The nanobody covered a patch of the regulator of ribonuclease activity B domain-containing protein from Hyphomicrobiales. This surface consisted mostly of strands bearing aromatic and charged side chains, bordered by a loop with an exposed tyrosine and phenylalanine. All structures and binding effects described here were inferred by computation, not observed in experiments.

Target sequence: MLRRLFPLCMAFVSSVMPVVGSTAMSNDFEKNEEVRQILRKQGDDSRTARVVQHYAYFQTSEARDLYRDFLFARGYKVDRESHQDPYFNPWGIVFSKVQVPNDIDVETEELDINAAKFGGEYDGWESGIVRSP

Starting nanobody sequence: QVQLVESGGGSAQPGGSLRLSCAVSGSISGILAMGWFRQAPGKQRELVARIRGFSGKTNYADSVKGRFTISRDNGWNTVYLQSNSLKPEDSAVYYCNVLDDDPSTGIVYEYWGQGTQVTVSS

A model of the two together, with the target as the first chain:
Amino acid sequence: MLRRLFPLCMAFVSSVMPVVGSTAMSNDFEKNEEVRQILRKQGDDSRTARVVQHYAYFQTSEARDLYRDFLFARGYKVDRESHQDPYFNPWGIVFSKVQVPNDIDVETEELDINAAKFGGEYDGWESGIVRSP
Amino acid sequence: QVQLVESGGGSAQPGGSLRLSCAVSGSISGILAMGWFRQAPGKQRELVARIRGFSGKTNYADSVKGRFTISRDNGWNTVYLQSNSLKPEDSAVYYCNVLDDDPSTGIVYEYWGQGTQVTVSS
């Protein structure tokens, strides 16, 4: 069955406006803004599309496989998978998609929520430098 | 070459505190995680605490939850373990560990420190 996705910002907007700064989305926004500030210091205003690479980790390979299916449905490419003893959530997945870092917050929220749904964790993202004209 | 050097070990009384430090030097590409492990005589090495490189999310072994806190500086030059309410069963050699990801090759390197002894008197 195809997954039904409502626009995350529409579903989240009803809860975000009165409590901005107290939600997981507010915390994730600040982490994303930190990465964007690092890019900005390198002459990259975060407004150009480029490959963005993401990191997530799971308690079992089965949970990671479920997350991989979710990622494919969203157009991500899986770059690599790993099993890193001795950490909690040792089943890692690195995945990528062409995205605009200035516009990424809704997508990273979705990545975070779905990783948690399968008992894992979304760790964040990085990208190469794309200097502004 | 990456080097990890632990410090801050020593002797403590039950209920006391120690702060362990791990200084990280060398060429690091991208820290996926840093962690503290410990090994008591005759026991397997166990994970004590972990911090993720991008999110800063932390996890703890059940035996230390509420008593130990892992943290790091902004530049990832040093990772700390604040060890409070120490018990004799916390006596062990504590090791710092770093997972370093080279995104250009996809190779993850694992580095270990030499260890620092923590002894809590009974």

Numbering runs sequentially along each chain and follows no antibody scheme. At the start, the binder's CDR2 lay against target Tyr55, Tyr57 and the stretch from Glu121 to Asp123. Framework residues met target Pro86, Tyr87 and Phe88, while CDR3 reached Tyr87 and Arg80.

## Candidate 1: Asn97→Phe

In the binder's CDR3, Asn97 hydrogen-bonded to target Tyr87. With phenylalanine there, the candidate scored far below the starting design. It could not be placed reliably on the target, possibly because the ring both removed a hydrogen bond and crowded the tyrosine.

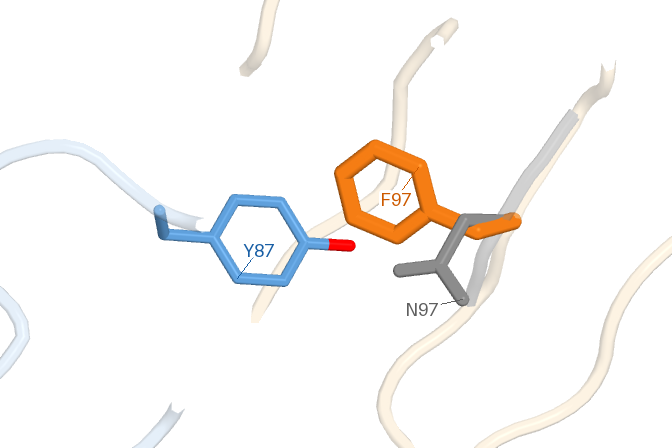
Asn97→Phe is laid onto the earlier pose, with the old side chain gray, the new one orange and target Tyr87 blue. Each close-up shows one of several predicted models, with close polar atoms joined by dashes; the description keeps to bonds found in a majority of the models.

## Candidate 2: Arg52→Leu

Arg52 in CDR2 lay against target Tyr57 and Asp123, formed a salt bridge with Glu121 and hydrogen-bonded to the backbone of Phe88 and Asn89. The leucine candidate was expected to be a stronger binder and became the running best.

The binder shifted, and Leu52 rested against Tyr57, Glu121 and Asp123. A compact hydrophobic group probably suited the tyrosine ring and the carbon portions of the two acids. Arginine's polar bonds may not have repaid the cost of shedding water.

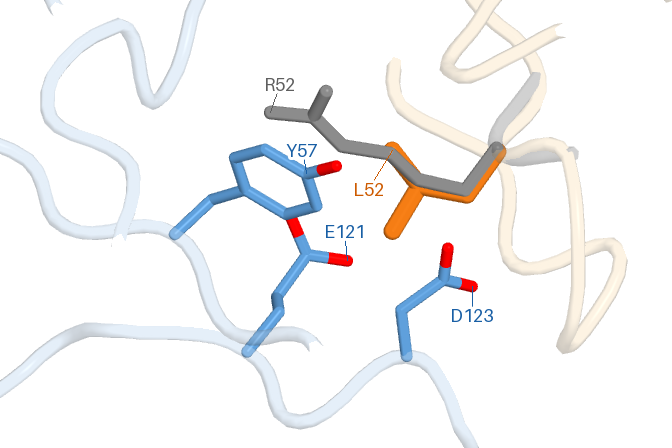
Arg52→Leu appears beside target Tyr57, Glu121 and Asp123, with the old binder laid onto the new pose.

## Candidate 3: Met34→Pro and Asp101→Ser

Met34 in CDR1 only grazed target Tyr87, while Asp101 in CDR3 formed a salt bridge with Arg80. Mutated to proline and serine, the pair scored far below the running best. No dependable complex emerged. Proline may have distorted the backbone, and serine could not supply the charge, but the two effects were not separated.

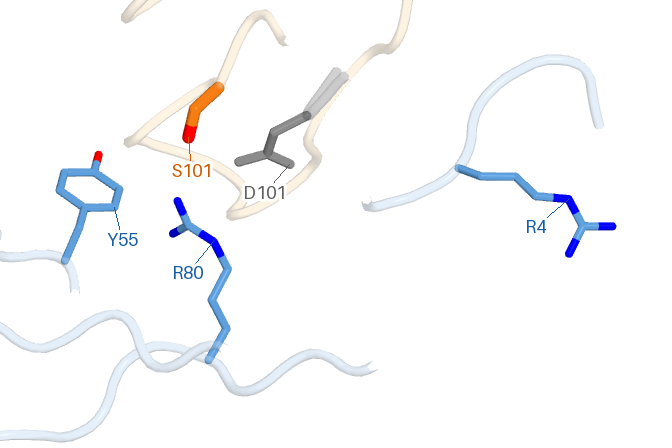
Asp101→Ser is shown with target Arg4, Tyr55 and Arg80.

## Candidate 4: Phe54→Leu and Ile107→Thr

Phe54 in CDR2 contacted target Tyr55, Asp123, Gly124 and Glu126, whereas Ile107 in CDR3 had no lasting partner. With leucine and threonine in their places, the candidate scored far above the running best, and both mutations were carried forward.

Leu54 kept a backbone hydrogen bond to Asp123 and exchanged the Glu126 contact for Trp125. Thr107 remained uninvolved in steady contacts. Leucine plausibly fitted the strand better than a rigid ring, although neither mutation was tested alone.

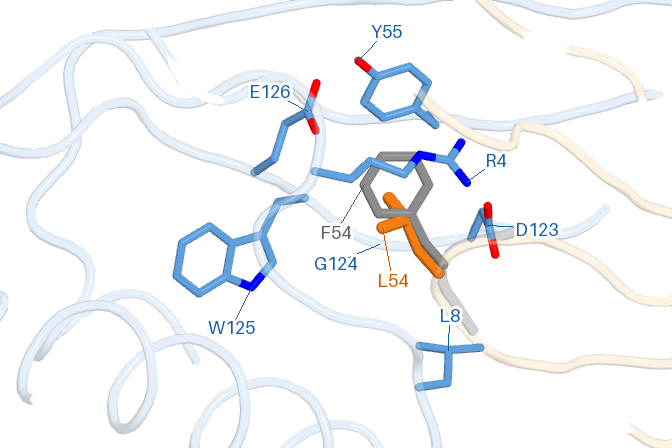
Phe54→Leu is shown near target Tyr55 and Asp123 through Glu126.

## Candidate 5: Ser29→Gly and Leu54→Lys

Ser29 in CDR1 brushed target Arg3 and Arg4, and Leu54 lay over Tyr55 and Asp123 through Trp125. Introducing glycine and lysine left the candidate about level with the running best, which was retained.

Gly29 still skimmed Arg4, and Lys54 touched Glu126 instead of Trp125. Lysine's flexible carbon chain may have stood in for leucine, and the Trp125 contact seemed dispensable.

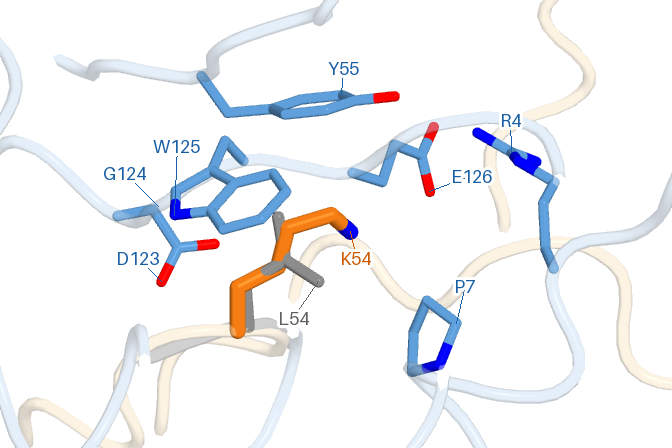
Leu54→Lys appears with target residues including Tyr55, Asp123, Trp125 and Glu126.

## Candidate 6: Ser55→Gly

Ser55 in CDR2 held target Asp123 through both backbone and side-chain hydrogen bonds. The glycine version was expected to be a weaker binder than the running best. The backbone bonds survived, but the side chain's hydrogen bond and packing disappeared, suggesting that the hydroxyl was a useful partner for this acid.

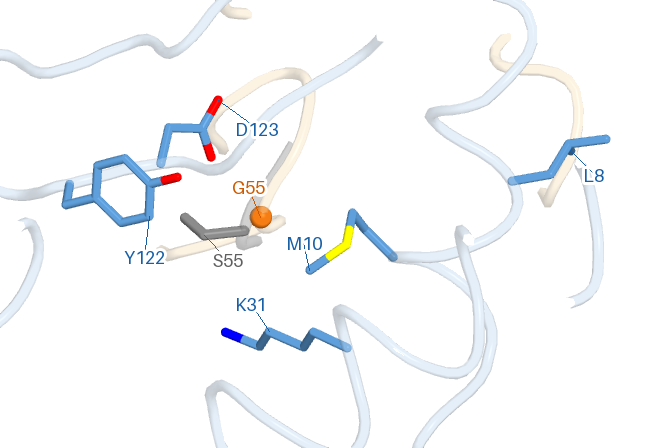
Ser55→Gly is shown near target Lys31, Tyr122 and Asp123.

## Candidate 7: Gly53→Ser

Gly53 in CDR2 made only glancing contact with target Asp123. Serine scored about the same as the running best and was not adopted. Its contact was equally marginal, so the added hydroxyl apparently found nothing useful to bond with.

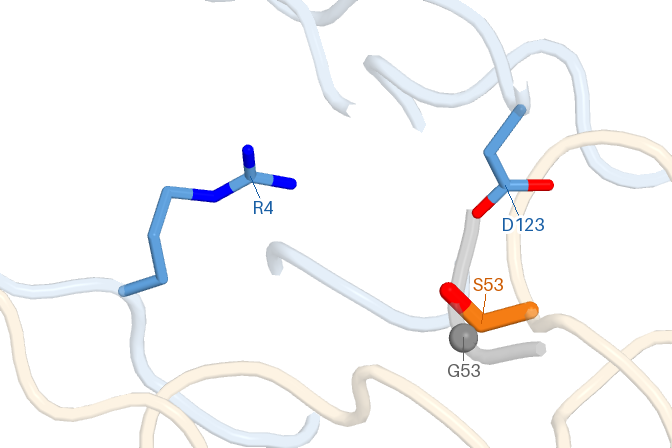
Gly53→Ser is shown with target Arg4 and Asp123.

## Candidate 8: Gly30→Tyr and Arg50→Trp

Gly30 in CDR1 lightly touched target Arg3 and Arg4. Arg50 in CDR2 leaned on Tyr87 and Phe88 and formed a salt bridge with Glu121. With aromatic residues at both positions, the candidate was expected to be a far weaker binder than the running best.

Its placement on the target was uncertain. Tryptophan would have removed the charge pair while adding bulk, though the new tyrosine may also have contributed.

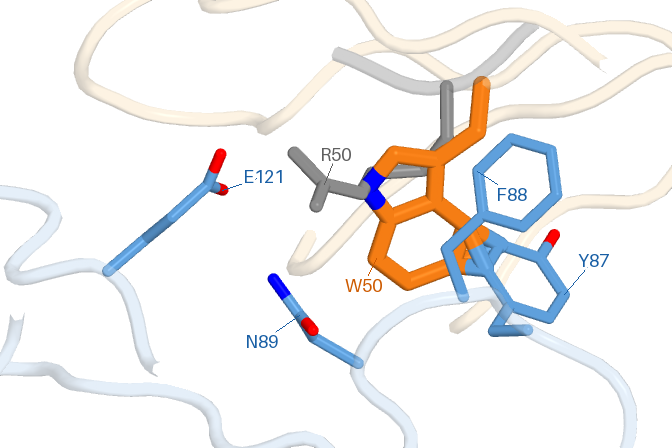
Arg50→Trp appears among target Tyr87, Phe88, Asn89 and Glu121.

## Candidate 9: Ile31→Gln and Leu54→His

Ile31 in CDR1 had no consistent target contact, while Leu54 covered target Tyr55 and Asp123 through Trp125. The glutamine and histidine combination scored below the running best.

Gln31 found no steady partner. His54 lost Trp125 but gained hydrogen bonds to Asp123 and Glu126. A ring may have fitted less well despite those bonds, although an effect of Gln31 on CDR1 could not be excluded.

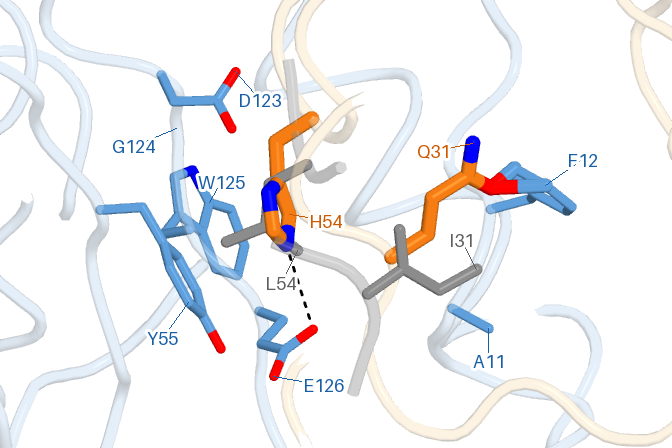
Leu54→His and Ile31→Gln are shown with target residues including Tyr55, Asp123, Trp125 and Glu126.

## Candidate 10: Leu52→Tyr

The binder's Leu52 nestled against target Tyr57, Glu121 and Asp123. Tyrosine there scored far below the running best. No trustworthy arrangement was predicted, but a broad, rigid ring may have been too much for a site that had accommodated leucine and flexible arginine.

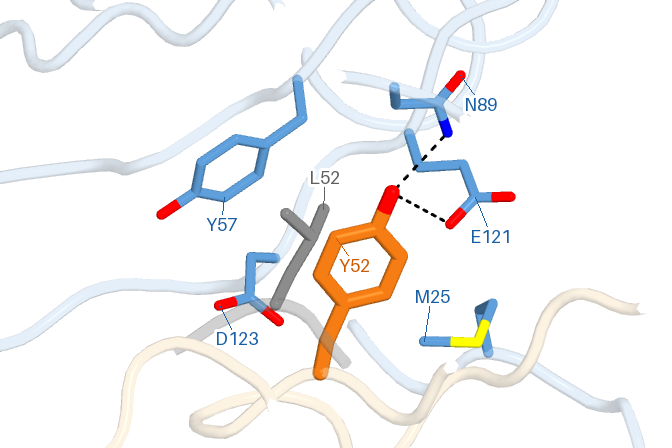
Leu52→Tyr is shown near target Tyr57, Asn89, Glu121 and Asp123.

## Candidate 11: Asp101→Arg

This mutation reversed the charge of the CDR3 residue paired with target Arg80. The candidate was expected to be a weaker binder than the running best.

Arg101 packed against and hydrogen-bonded to Tyr55 and formed a salt bridge with Glu126, but it also sat near the positive Arg80. The binder shifted, and its Leu99 lost contact with target Gln84. Repulsion and displacement probably outweighed the new bonds.

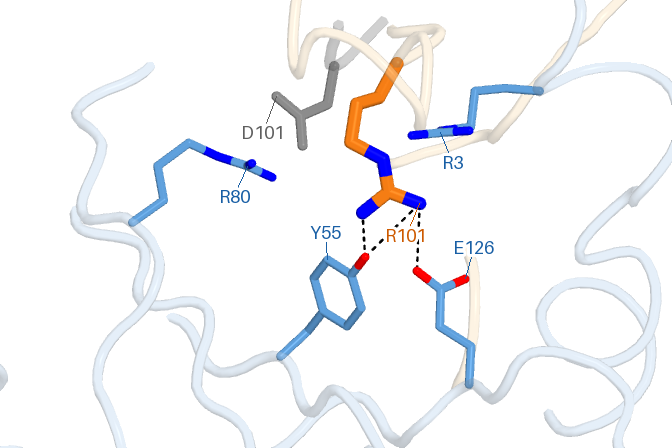
Asp101→Arg appears with target Arg3, Tyr55, Arg80 and Glu126.

## Candidate 12: Gly56→Val

Gly56 in CDR2 just reached target Asp123. The valine candidate scored far below the running best. The binder adopted a different pose, with Val56 making no stable target contact. Glycine permits backbone angles that branched valine resists, so the mutation may have reshaped the loop.

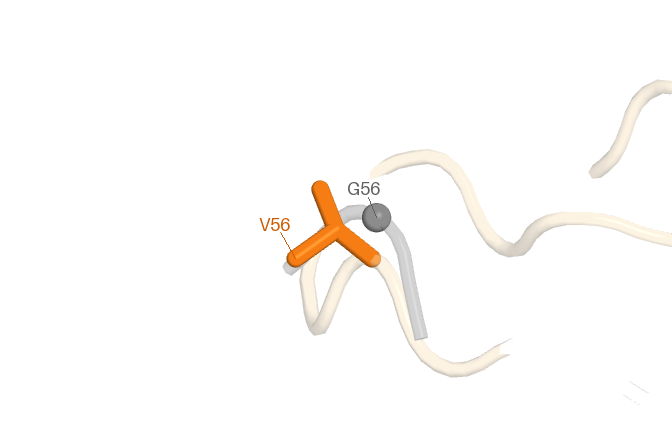
Gly56→Val is shown with the old binder laid onto the new pose and no target residue close enough to draw.

## Candidate 13: Gly35→His

Gly35 in CDR1 hydrogen-bonded through its backbone to target Tyr87. With histidine there, the candidate scored above the running best and replaced it.

His35 packed against Tyr87 in place of that bond, and binder Glu110 gained both packing and a hydrogen bond with the same tyrosine. Binder Ala33 and Arg50 lost their contacts with Tyr87, as Leu99 did with Gln84. The gain probably came from a better enclosure around the tyrosine.

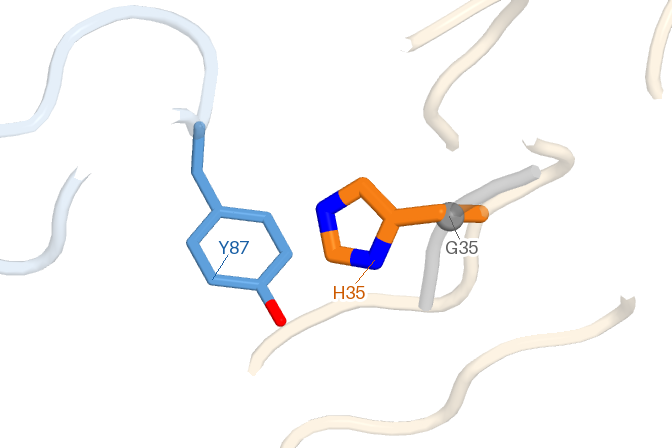
Gly35→His is shown beside target Tyr87.

## Candidate 14: Leu54→Phe and Leu99→Pro

Binder Leu54 touched target Tyr55 and Asp123 through Trp125, and Leu99 in CDR3 rested on Tyr87. Restoring phenylalanine while introducing proline gave a candidate expected to be a weaker binder than the running best.

The pose shifted, yet Phe54 kept leucine's contacts and added Glu126, and Pro99 still met Tyr87. The contacts alone did not explain the decline; ring bulk or a constrained CDR3 backbone could have been responsible.

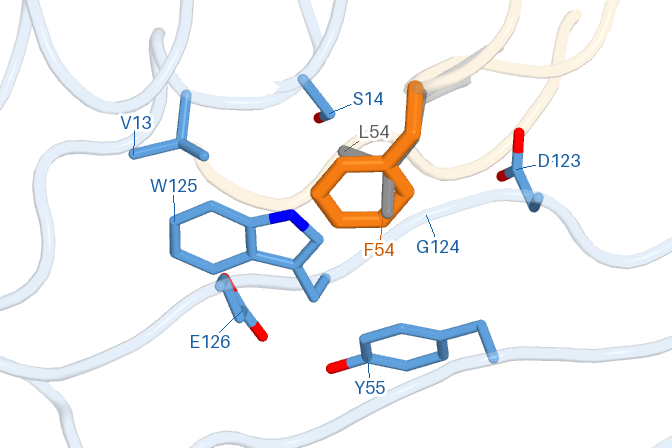
Leu54→Phe appears near target Tyr55 and Asp123 through Glu126, with the old binder laid onto the new pose.

## Candidate 15: Gly53→Ala

The binder's Gly53, at the fringe of target Asp123, was changed to alanine. The candidate scored on a par with the running best, which stayed in place. Ala53 also scarcely reached Asp123, suggesting that this position tolerated small side chains without benefiting from them.

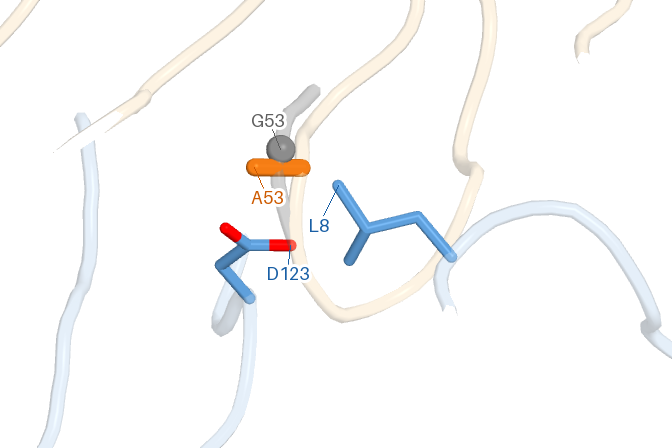
Gly53→Ala is shown with target Leu8 and Asp123.

## The resulting design

The overall best was candidate 13, carrying Gly35→His, Arg52→Leu, Phe54→Leu and Ile107→Thr. It was expected to be a far stronger binder than the starting nanobody, and its interface was predicted with confidence.

Final sequence: QVQLVESGGGSAQPGGSLRLSCAVSGSISGILAMHWFRQAPGKQRELVARILGLSGKTNYADSVKGRFTISRDNGWNTVYLQSNSLKPEDSAVYYCNVLDDDPSTGTVYEYWGQGTQVTVSS

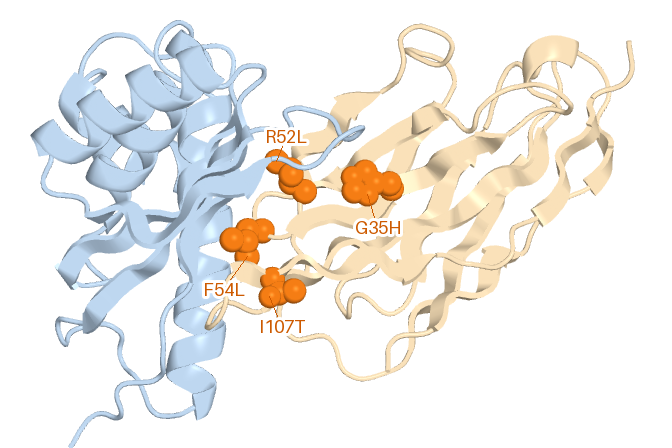
The final complex shows the target in pale blue and the binder in pale orange, with side chains that differ from the start as orange spheres.

Along the target's strands, the predictions favored leucine at binder position 52 and, less certainly, a non-aromatic side chain such as leucine at 54. They also favored Ser55 as a hydrogen-bonding partner for target Asp123, followed by glycine at 56. Around target Tyr87, the preferred arrangement combined His35 packing with hydrogen bonds from Asn97 and Glu110. Binder Arg50, Lys57 and Asp101 complemented the charges of target Glu121, Asp112 and Arg80, respectively, although Lys57 was never varied.

The predictions disfavored large aromatic residues at binder positions 52 and 97, valine at 56 and arginine at 101. Prolines at 34 and 99 and aromatics at 30 and 50 also fared poorly, but only in paired mutations. Overall, the models favored side chains that fitted the available space and preserved loop shape over those that simply added polar bonds.